Target, an anti-sigma factor antagonist from Phytohabitans: MTRLTTTVRIGQRYVRLSLAGEIDLSSVDVLLRGQGEALAGAATRRLHGVVVDLDRVTFLDSTGIGVLVGGFREASAAGLTYRLENPHGAVARVLDVSGVLPTLAPPRRAA

Starting design, an 81-residue minibinder: SSEEKIEELQKKLEEFIEKLAEEDPRAREKLEIAKEEGLSPQQTIHLFDKFLQKEFPDDPELLREFLKLDMKLQAEYRKQQ

Predicted complex (target, then binder):
Amino acid sequence: MTRLTTTVRIGQRYVRLSLAGEIDLSSVDVLLRGQGEALAGAATRRLHGVVVDLDRVTFLDSTGIGVLVGGFREASAAGLTYRLENPHGAVARVLDVSGVLPTLAPPRRAA
Amino acid sequence: SSEEKIEELQKKLEEFIEKLAEEDPRAREKLEIAKEEGLSPQQTIHLFDKFLQKEFPDDPELLREFLKLDMKLQAEYRKQQ
């Protein structure tokens, strides 16, 4: 089963988009819709931005990475922050290898 | 044009996959299955994204080369929307 589920949660400063399952060609439309809801929610409520929680994501391919980069660019254009959290295992490895982490998950508390 | 870039990137990814299949019996088996099932180029590329992540965890250069091409291809597809 390649299903992806999304949950949008309004926090104090951020909208949290929690993803669970596999992100690939068969599920990317679900990601796009959830990401759009999260970005719109943050913008409408004048929050700081969106946090994308990857804790329950078990697979991520280049199609999914492209959508995440697109979300970052959309957020930036709206003056919103966008960051990934909690990648692990194969997902963390593919994000690292693709070179997107300095942009999508920059180190916090940099000097 | 965008269509020409898509065809070029797909060809490069197909060549990558075929070279891998010449060197790795598991890749050869996957490619044969993809051909027998009539998978599209995008479906075949997707299959190999999963295969590379699963079977080559310790070869980041191989995965990086593949992802670089496929991310460009996905970006070109988005331009057509």
């Amino acid at each position: 089963m390649t299903r992806l589920t999304t949950t949008v949660r309004i926090g104090q400063r951020y909208v949290r988009l929690s993803l669970a399952g596999e992100i690939d060609l068969s599920s990317v439309d679900v990601l796009l819709r959830g990401q759009g809801e999260a970005l719109a929610g943050a913008a409408t409520r004048r929050l700081h931005g969106v946090v994308v929680d990857l804790d329950r994501v078990t697979f991520l391919d280049s199609t999914g990475i492209g959508v995440l980069v697109g979300g970052f660019r959309e957020a930036s254009a709206a003056g919103l922050t966008y960051r990934l959290e909690n990648p692990h295992g194969a997902v963390a490895r593919v994000l690292d290898v693709s070179g997107v982490l300095p942009t999508l998950a920059p180190p916090r508390r940099a000097a | 044009s965008s269509e020409e870039k898509i065809e070029e990137l797909q060809k490069k990814l197909e060549e990558f996959i075929e070279k891998l299949a010449e060197e790795d019996p598991r890749a050869r088996e996957k490619l044969e299955i993809a051909k027998e099932e009539g998978l599209s180029p995008q479906q075949t590329i997707h299959l190999f994204d999963k295969f590379l992540q699963k079977e080559f965890p310790d070869d980041p250069e191989l995965l990086r080369e593949f992802l670089k091409l496929d991310m460009k291809l996905q970006a070109e597809y988005r331009k057509q929307q």

The target site spans a helical stretch from Ser62 to Arg73, another from Ala90 to Ser98, nearby Leu32, and loops carrying Glu22, Asp24, Leu25 and Phe59 to Asp61. Every structure and binding outcome here is computed, not measured. Changes are made in the binder, each time to the parent, meaning the best design so far. The starting design has no reliable placement on the target.

## Variant 1

Suppose someone swaps in Q53F. Would that be an upgrade?

Prediction: No, a downgrade for binding. With either glutamine or phenylalanine at this helix 3 position, the binder's placement is uncertain, so contacts cannot explain the drop.

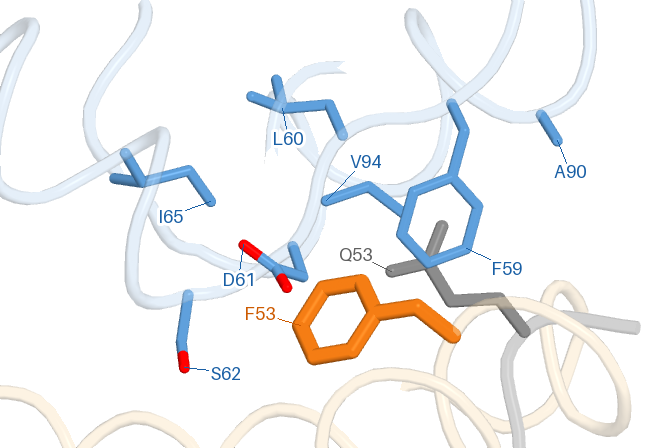
Q53F near target Phe59, Leu60 and Val94, with the old side chain gray, the new one orange and target residues blue. Only one of the repeated predictions is pictured each time, with dashes for its possible hydrogen bonds; the text goes by what most predictions agree on, which may be fewer bonds.

## Variant 2

Would D70G/M71I/Q74Y disrupt binding?

Prediction: No, it greatly enhances binding, and becomes the parent. Helix 4 now settles onto the target: Gly70 grazes target Ser62, Ile71 rests against Ser62 and Ile65, and Tyr74 covers Thr63, Gly66 and Val67. A ring lying over a glycine and the removal of an aspartate may both allow a close fit, but their shares cannot be separated here.

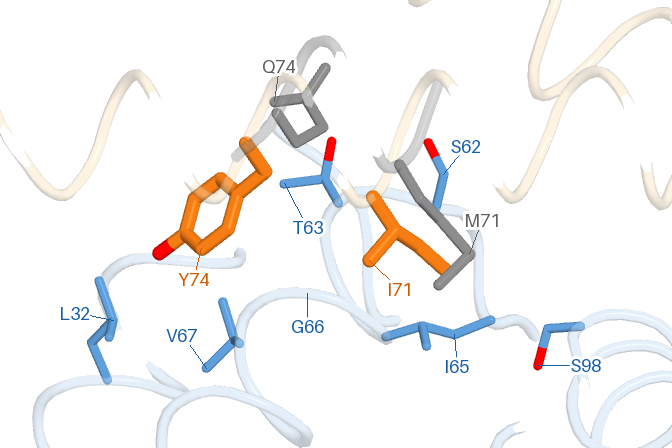
M71I and Q74Y beside target Ser62, Thr63, Ile65, Gly66 and Val67.

## Variant 3

I only have budget for variants expected to improve binding. Does D49S qualify?

Prediction: It qualifies; binding goes up, and the change stays. Asp49 in helix 3 hydrogen-bonds to target Ser62 but sits against the like-charged Asp61. The smaller, neutral serine gives up those bonds and only brushes Phe59 and Asp61, probably easing both repulsion and crowding. Binder Lys50 switches its salt bridge from target Asp24 to Glu22, Gln42 replaces His46 against target Leu25, and Gln53 reaches target Val94.

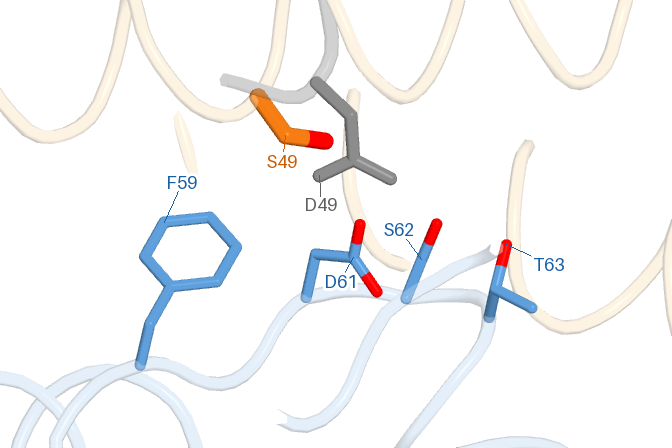
D49S beside target Phe59, Asp61 and Ser62.

## Variant 4

Is P57A/I71M/Y74Q harmful or helpful?

Prediction: Very harmful to binding, apparently. Met71 keeps the isoleucine's partners, but Gln74 retains only target Thr63, losing Gly66 and Val67. In the binder's loop, Ala57 lacks the proline's backbone hydrogen bond to target Arg93, and binder Leu67 also loses target Ser98. Any of these losses could contribute.

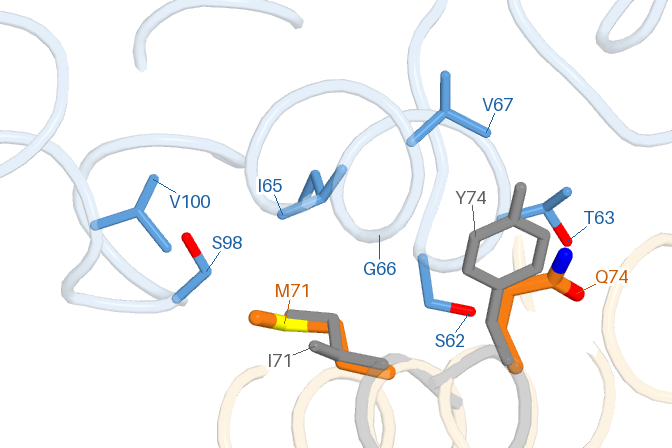
I71M and Y74Q near target Thr63, Ile65, Gly66 and Val67.

## Variant 5

Does Q53F undermine what the current parent does well?

Prediction: Yes, it badly undermines binding. Gln53 lies against target Phe59 and Val94 and hydrogen-bonds to the Leu60 backbone. Phenylalanine cannot make that bond and is bulkier, which may be why the binder no longer finds a definite position.

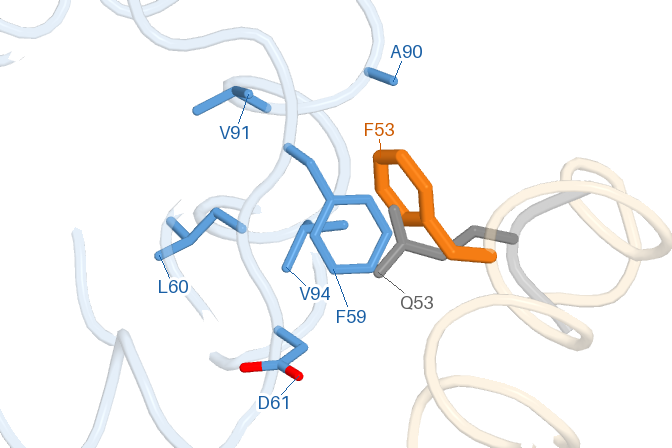
Q53F among target Phe59, Leu60 and Val94.

## Variant 6

Would swapping in Q53W/L67M/G70A be an upgrade?

Prediction: No, a steep downgrade for binding, with no dependable placement. The changes replace Gln53 with another large ring, alter Leu67 where it meets target Ser62, Val94 and Ser98, and add a methyl at position 70. The ring is a plausible culprit, though it is not tested alone.

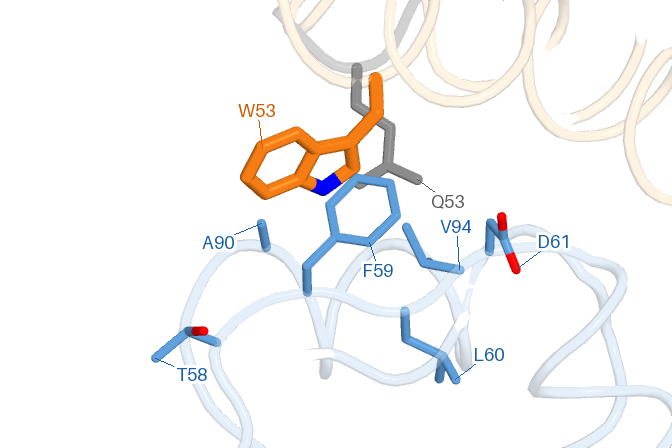
Q53W, laid onto the parent's pose, near target Phe59, Leu60 and Val94.

## Variant 7

Would L39M/G70D/R78K disrupt binding?

Prediction: Yes, binding is severely disrupted, and the placement becomes uncertain. Binder Leu39 has no lasting target contact, while Arg78 leans on target Leu32. Aspartate puts bulk and charge back where Gly70 skims target Ser62, which is suspect but unproven.

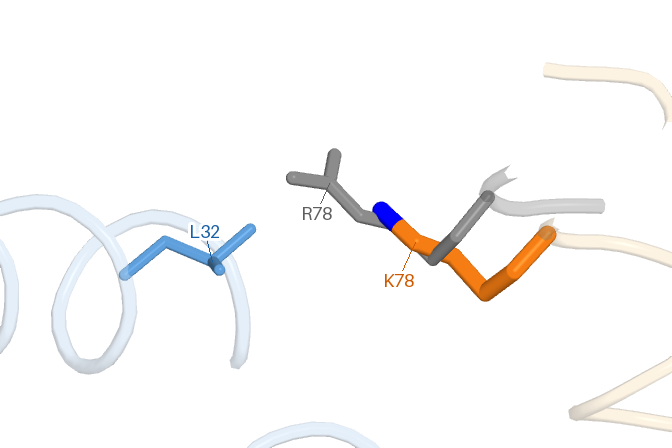
R78K beside target Leu32.

## Variant 8

Does L67V qualify for a budget reserved for expected improvements?

Prediction: It doesn't; binding falls sharply. Leu67 in helix 4 bridges target Ser62, Val94 and Ser98. Valine keeps the last two but misses Ser62, and binder Gln53 loses target Val94. Being hydrophobic seems insufficient here without leucine's reach.

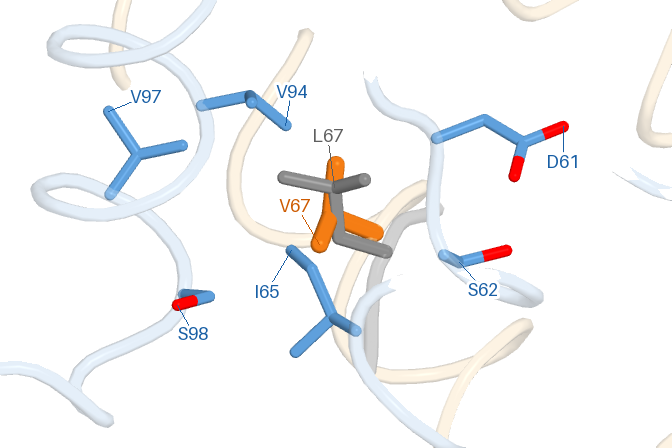
L67V between target Ser62, Val94 and Ser98.

## Variant 9

Is S49R harmful or helpful?

Prediction: Very harmful to binding, apparently. Arginine might seem a natural partner for target Asp61, yet the serine's light contact with Phe59 and Asp61 gives way to no settled placement at all. The spot is probably too tight for a long side chain.

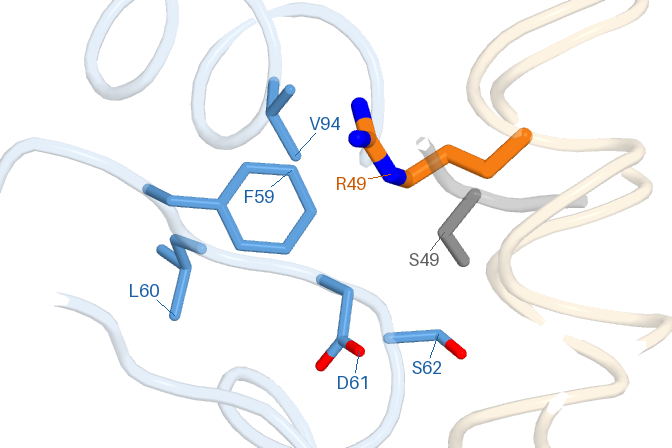
S49R near target Phe59, Asp61 and Ser62.

## Variant 10

Does Y74L undermine the parent's strengths?

Prediction: Yes, binding suffers greatly. Leucine touches target Ser62 and Thr63 but abandons Gly66 and Val67, and a new backbone hydrogen bond between binder Leu67 and target Ser62 does not compensate. Glutamine loses the same two partners, suggesting that the tyrosine's long, flat ring matters.

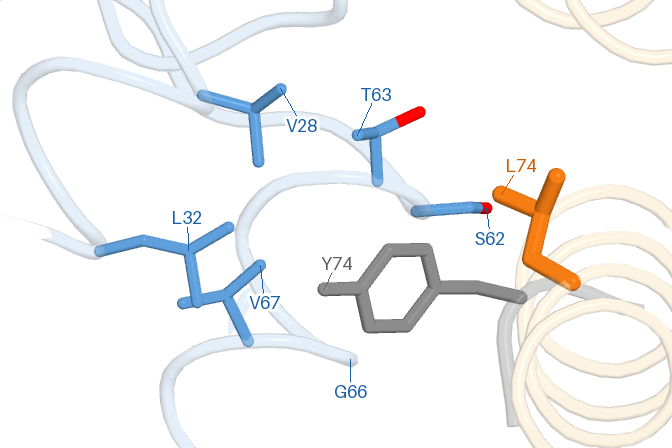
Y74L beside target Ser62, Thr63, Gly66 and Val67.

## Variant 11

Suppose someone swaps in S49N. Is that an upgrade?

Prediction: No, a large downgrade for binding. Asparagine presses against target Asp61 and hydrogen-bonds to Ser62, while binder His46 regains target Leu25 and Lys50 regains Asp24. These gains do not explain the loss. Since aspartate, arginine and asparagine all trail serine, small size may matter more than charge.

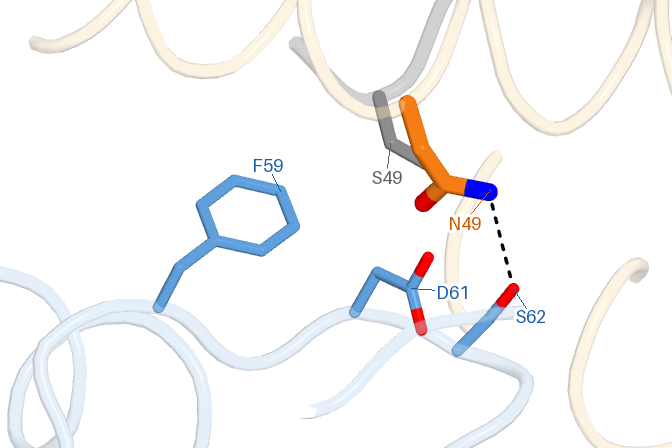
S49N beside target Phe59, Asp61 and Ser62.

## Variant 12

Would E37A/Q42K/G70E disrupt binding?

Prediction: Yes, severely, leaving no reliable placement. Binder Glu37 has no regular target partner, but Gln42 touches the hydrophobic target Leu25 and Gly70 lies by target Ser62. A new charge at either spot could be responsible, as could the glutamate's bulk.

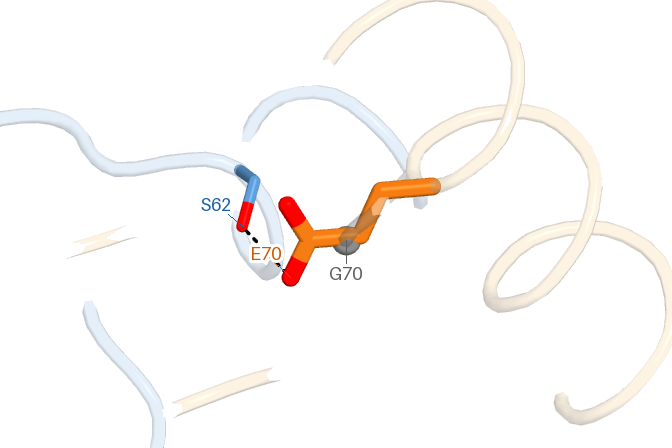
G70E next to target Ser62.

## Variant 13

On a budget for expected improvements only, does A75F qualify?

Prediction: It qualifies; binding goes up, and this becomes the parent. Ala75 in helix 4 makes no consistent target contact, whereas phenylalanine spreads over target Gly66, Val69, Gly70 and Arg73. The two glycines probably leave a shallow hollow that suits a flat ring.

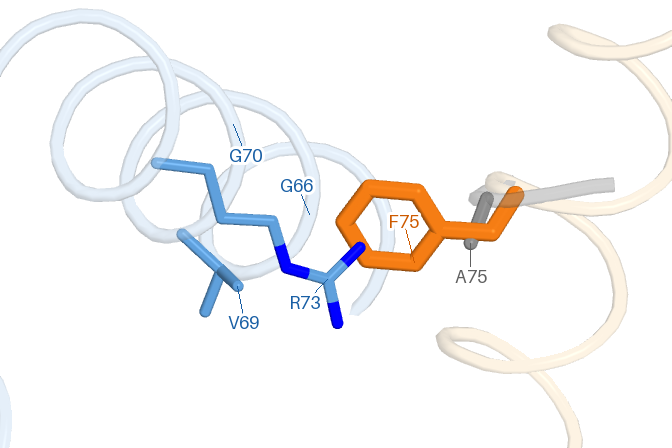
A75F against target Gly66, Val69, Gly70 and Arg73.

## Variant 14

Is G70D/I71M/Y77K harmful or helpful?

Prediction: Very harmful to binding, apparently, and the binder loses its defined position. Tyr77 has no persistent target contact, while Gly70 and Ile71 both face target Ser62, with Ile71 also meeting Ile65. Every variant replacing Gly70 fares much worse, hinting at limited room, but each carries other changes too.

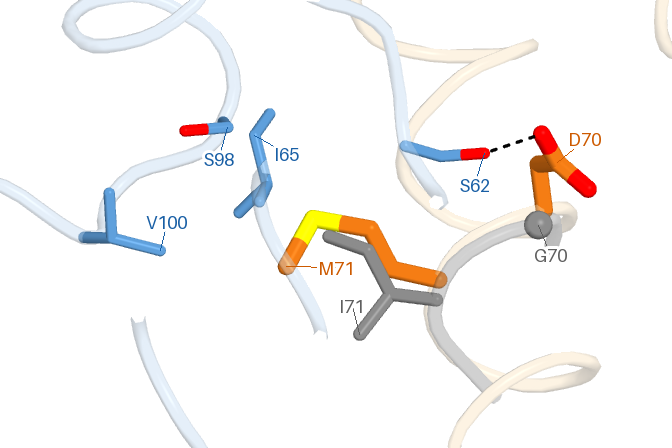
I71M and G70D near target Ser62 and Ile65.

## Variant 15

Does P60E undermine what the parent does well?

Prediction: No, it builds on it; binding improves and the change is kept. Pro60, early in helix 4, hardly reaches target Val97. Glutamate lies against it, presumably through its methylene groups, while binder Leu63 loses that contact. Binder His46, Lys50 and Leu67 pick up target Leu25, Asp24 and Asp61 respectively, so the benefit may involve a broader resettling.

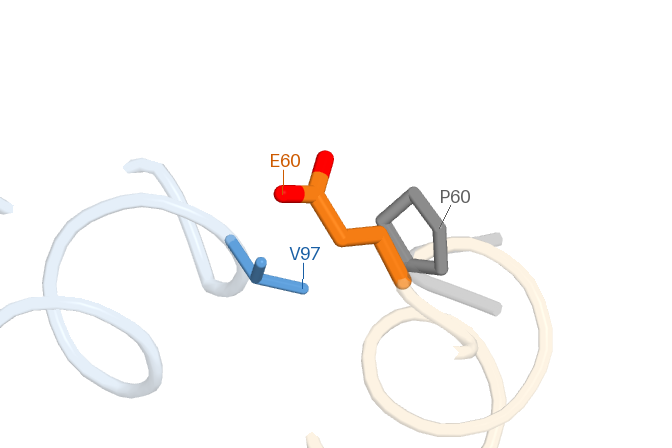
P60E beside target Val97.

## Variant 16

Would swapping in E60S/I71L/R78E be an upgrade?

Prediction: No, more of a wash for binding, so the parent stays. Ser60 only skims target Arg93 and Val97, and Leu71 keeps target Ser62 and Ile65. Position 78 trades a faint contact with target Leu32 for one with Arg73, and binder Phe75 loses target Gly70. These positions may be tolerant, or the effects may cancel.

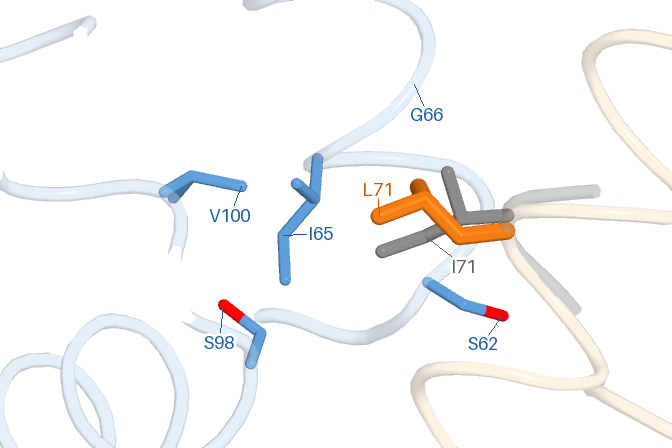
I71L beside target Ser62 and Ile65.

## What the target wants

The best design is variant 15, carrying D49S/P60E/D70G/M71I/Q74Y/A75F: SSEEKIEELQKKLEEFIEKLAEEDPRAREKLEIAKEEGLSPQQTIHLFSKFLQKEFPDDEELLREFLKLGIKLYFEYRKQQ

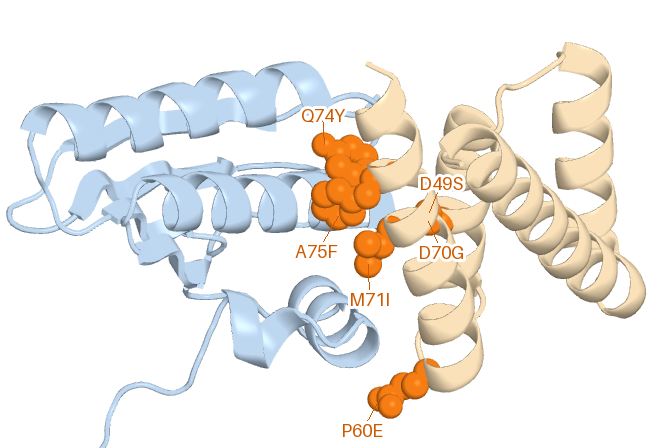
The final complex, target pale blue and binder pale orange, with side chains that differ from the start as orange spheres.

Its interface is confidently modelled, and its predicted binding is far better than the start's.

On binder helix 4, the predictions favor aromatic Tyr74 and Phe75 over the target's Gly66 to Arg73 surface, an aliphatic residue at 71 against Ser62 and Ile65, and Leu67 spanning Ser62, Val94 and Ser98. Binder Glu60 and Arg64 cover target Val97, with Arg64 also hydrogen-bonding to its backbone. Glycine looks safest at binder position 70, though it is never isolated.

On helix 3, they favor a small serine at 49 beside target Asp61, and Gln53 to bond with the target's Leu60 backbone. Binder Lys50 pairs with target Glu22 and Asp24, while Gln42 and His46 cover Leu25. In the following loop, binder Pro57 and Asp58 engage target Arg93 through a backbone hydrogen bond and a salt bridge.

The predictions argue against larger side chains at binder position 49, rings at 53, shortening Leu67 and giving up the ring at 74.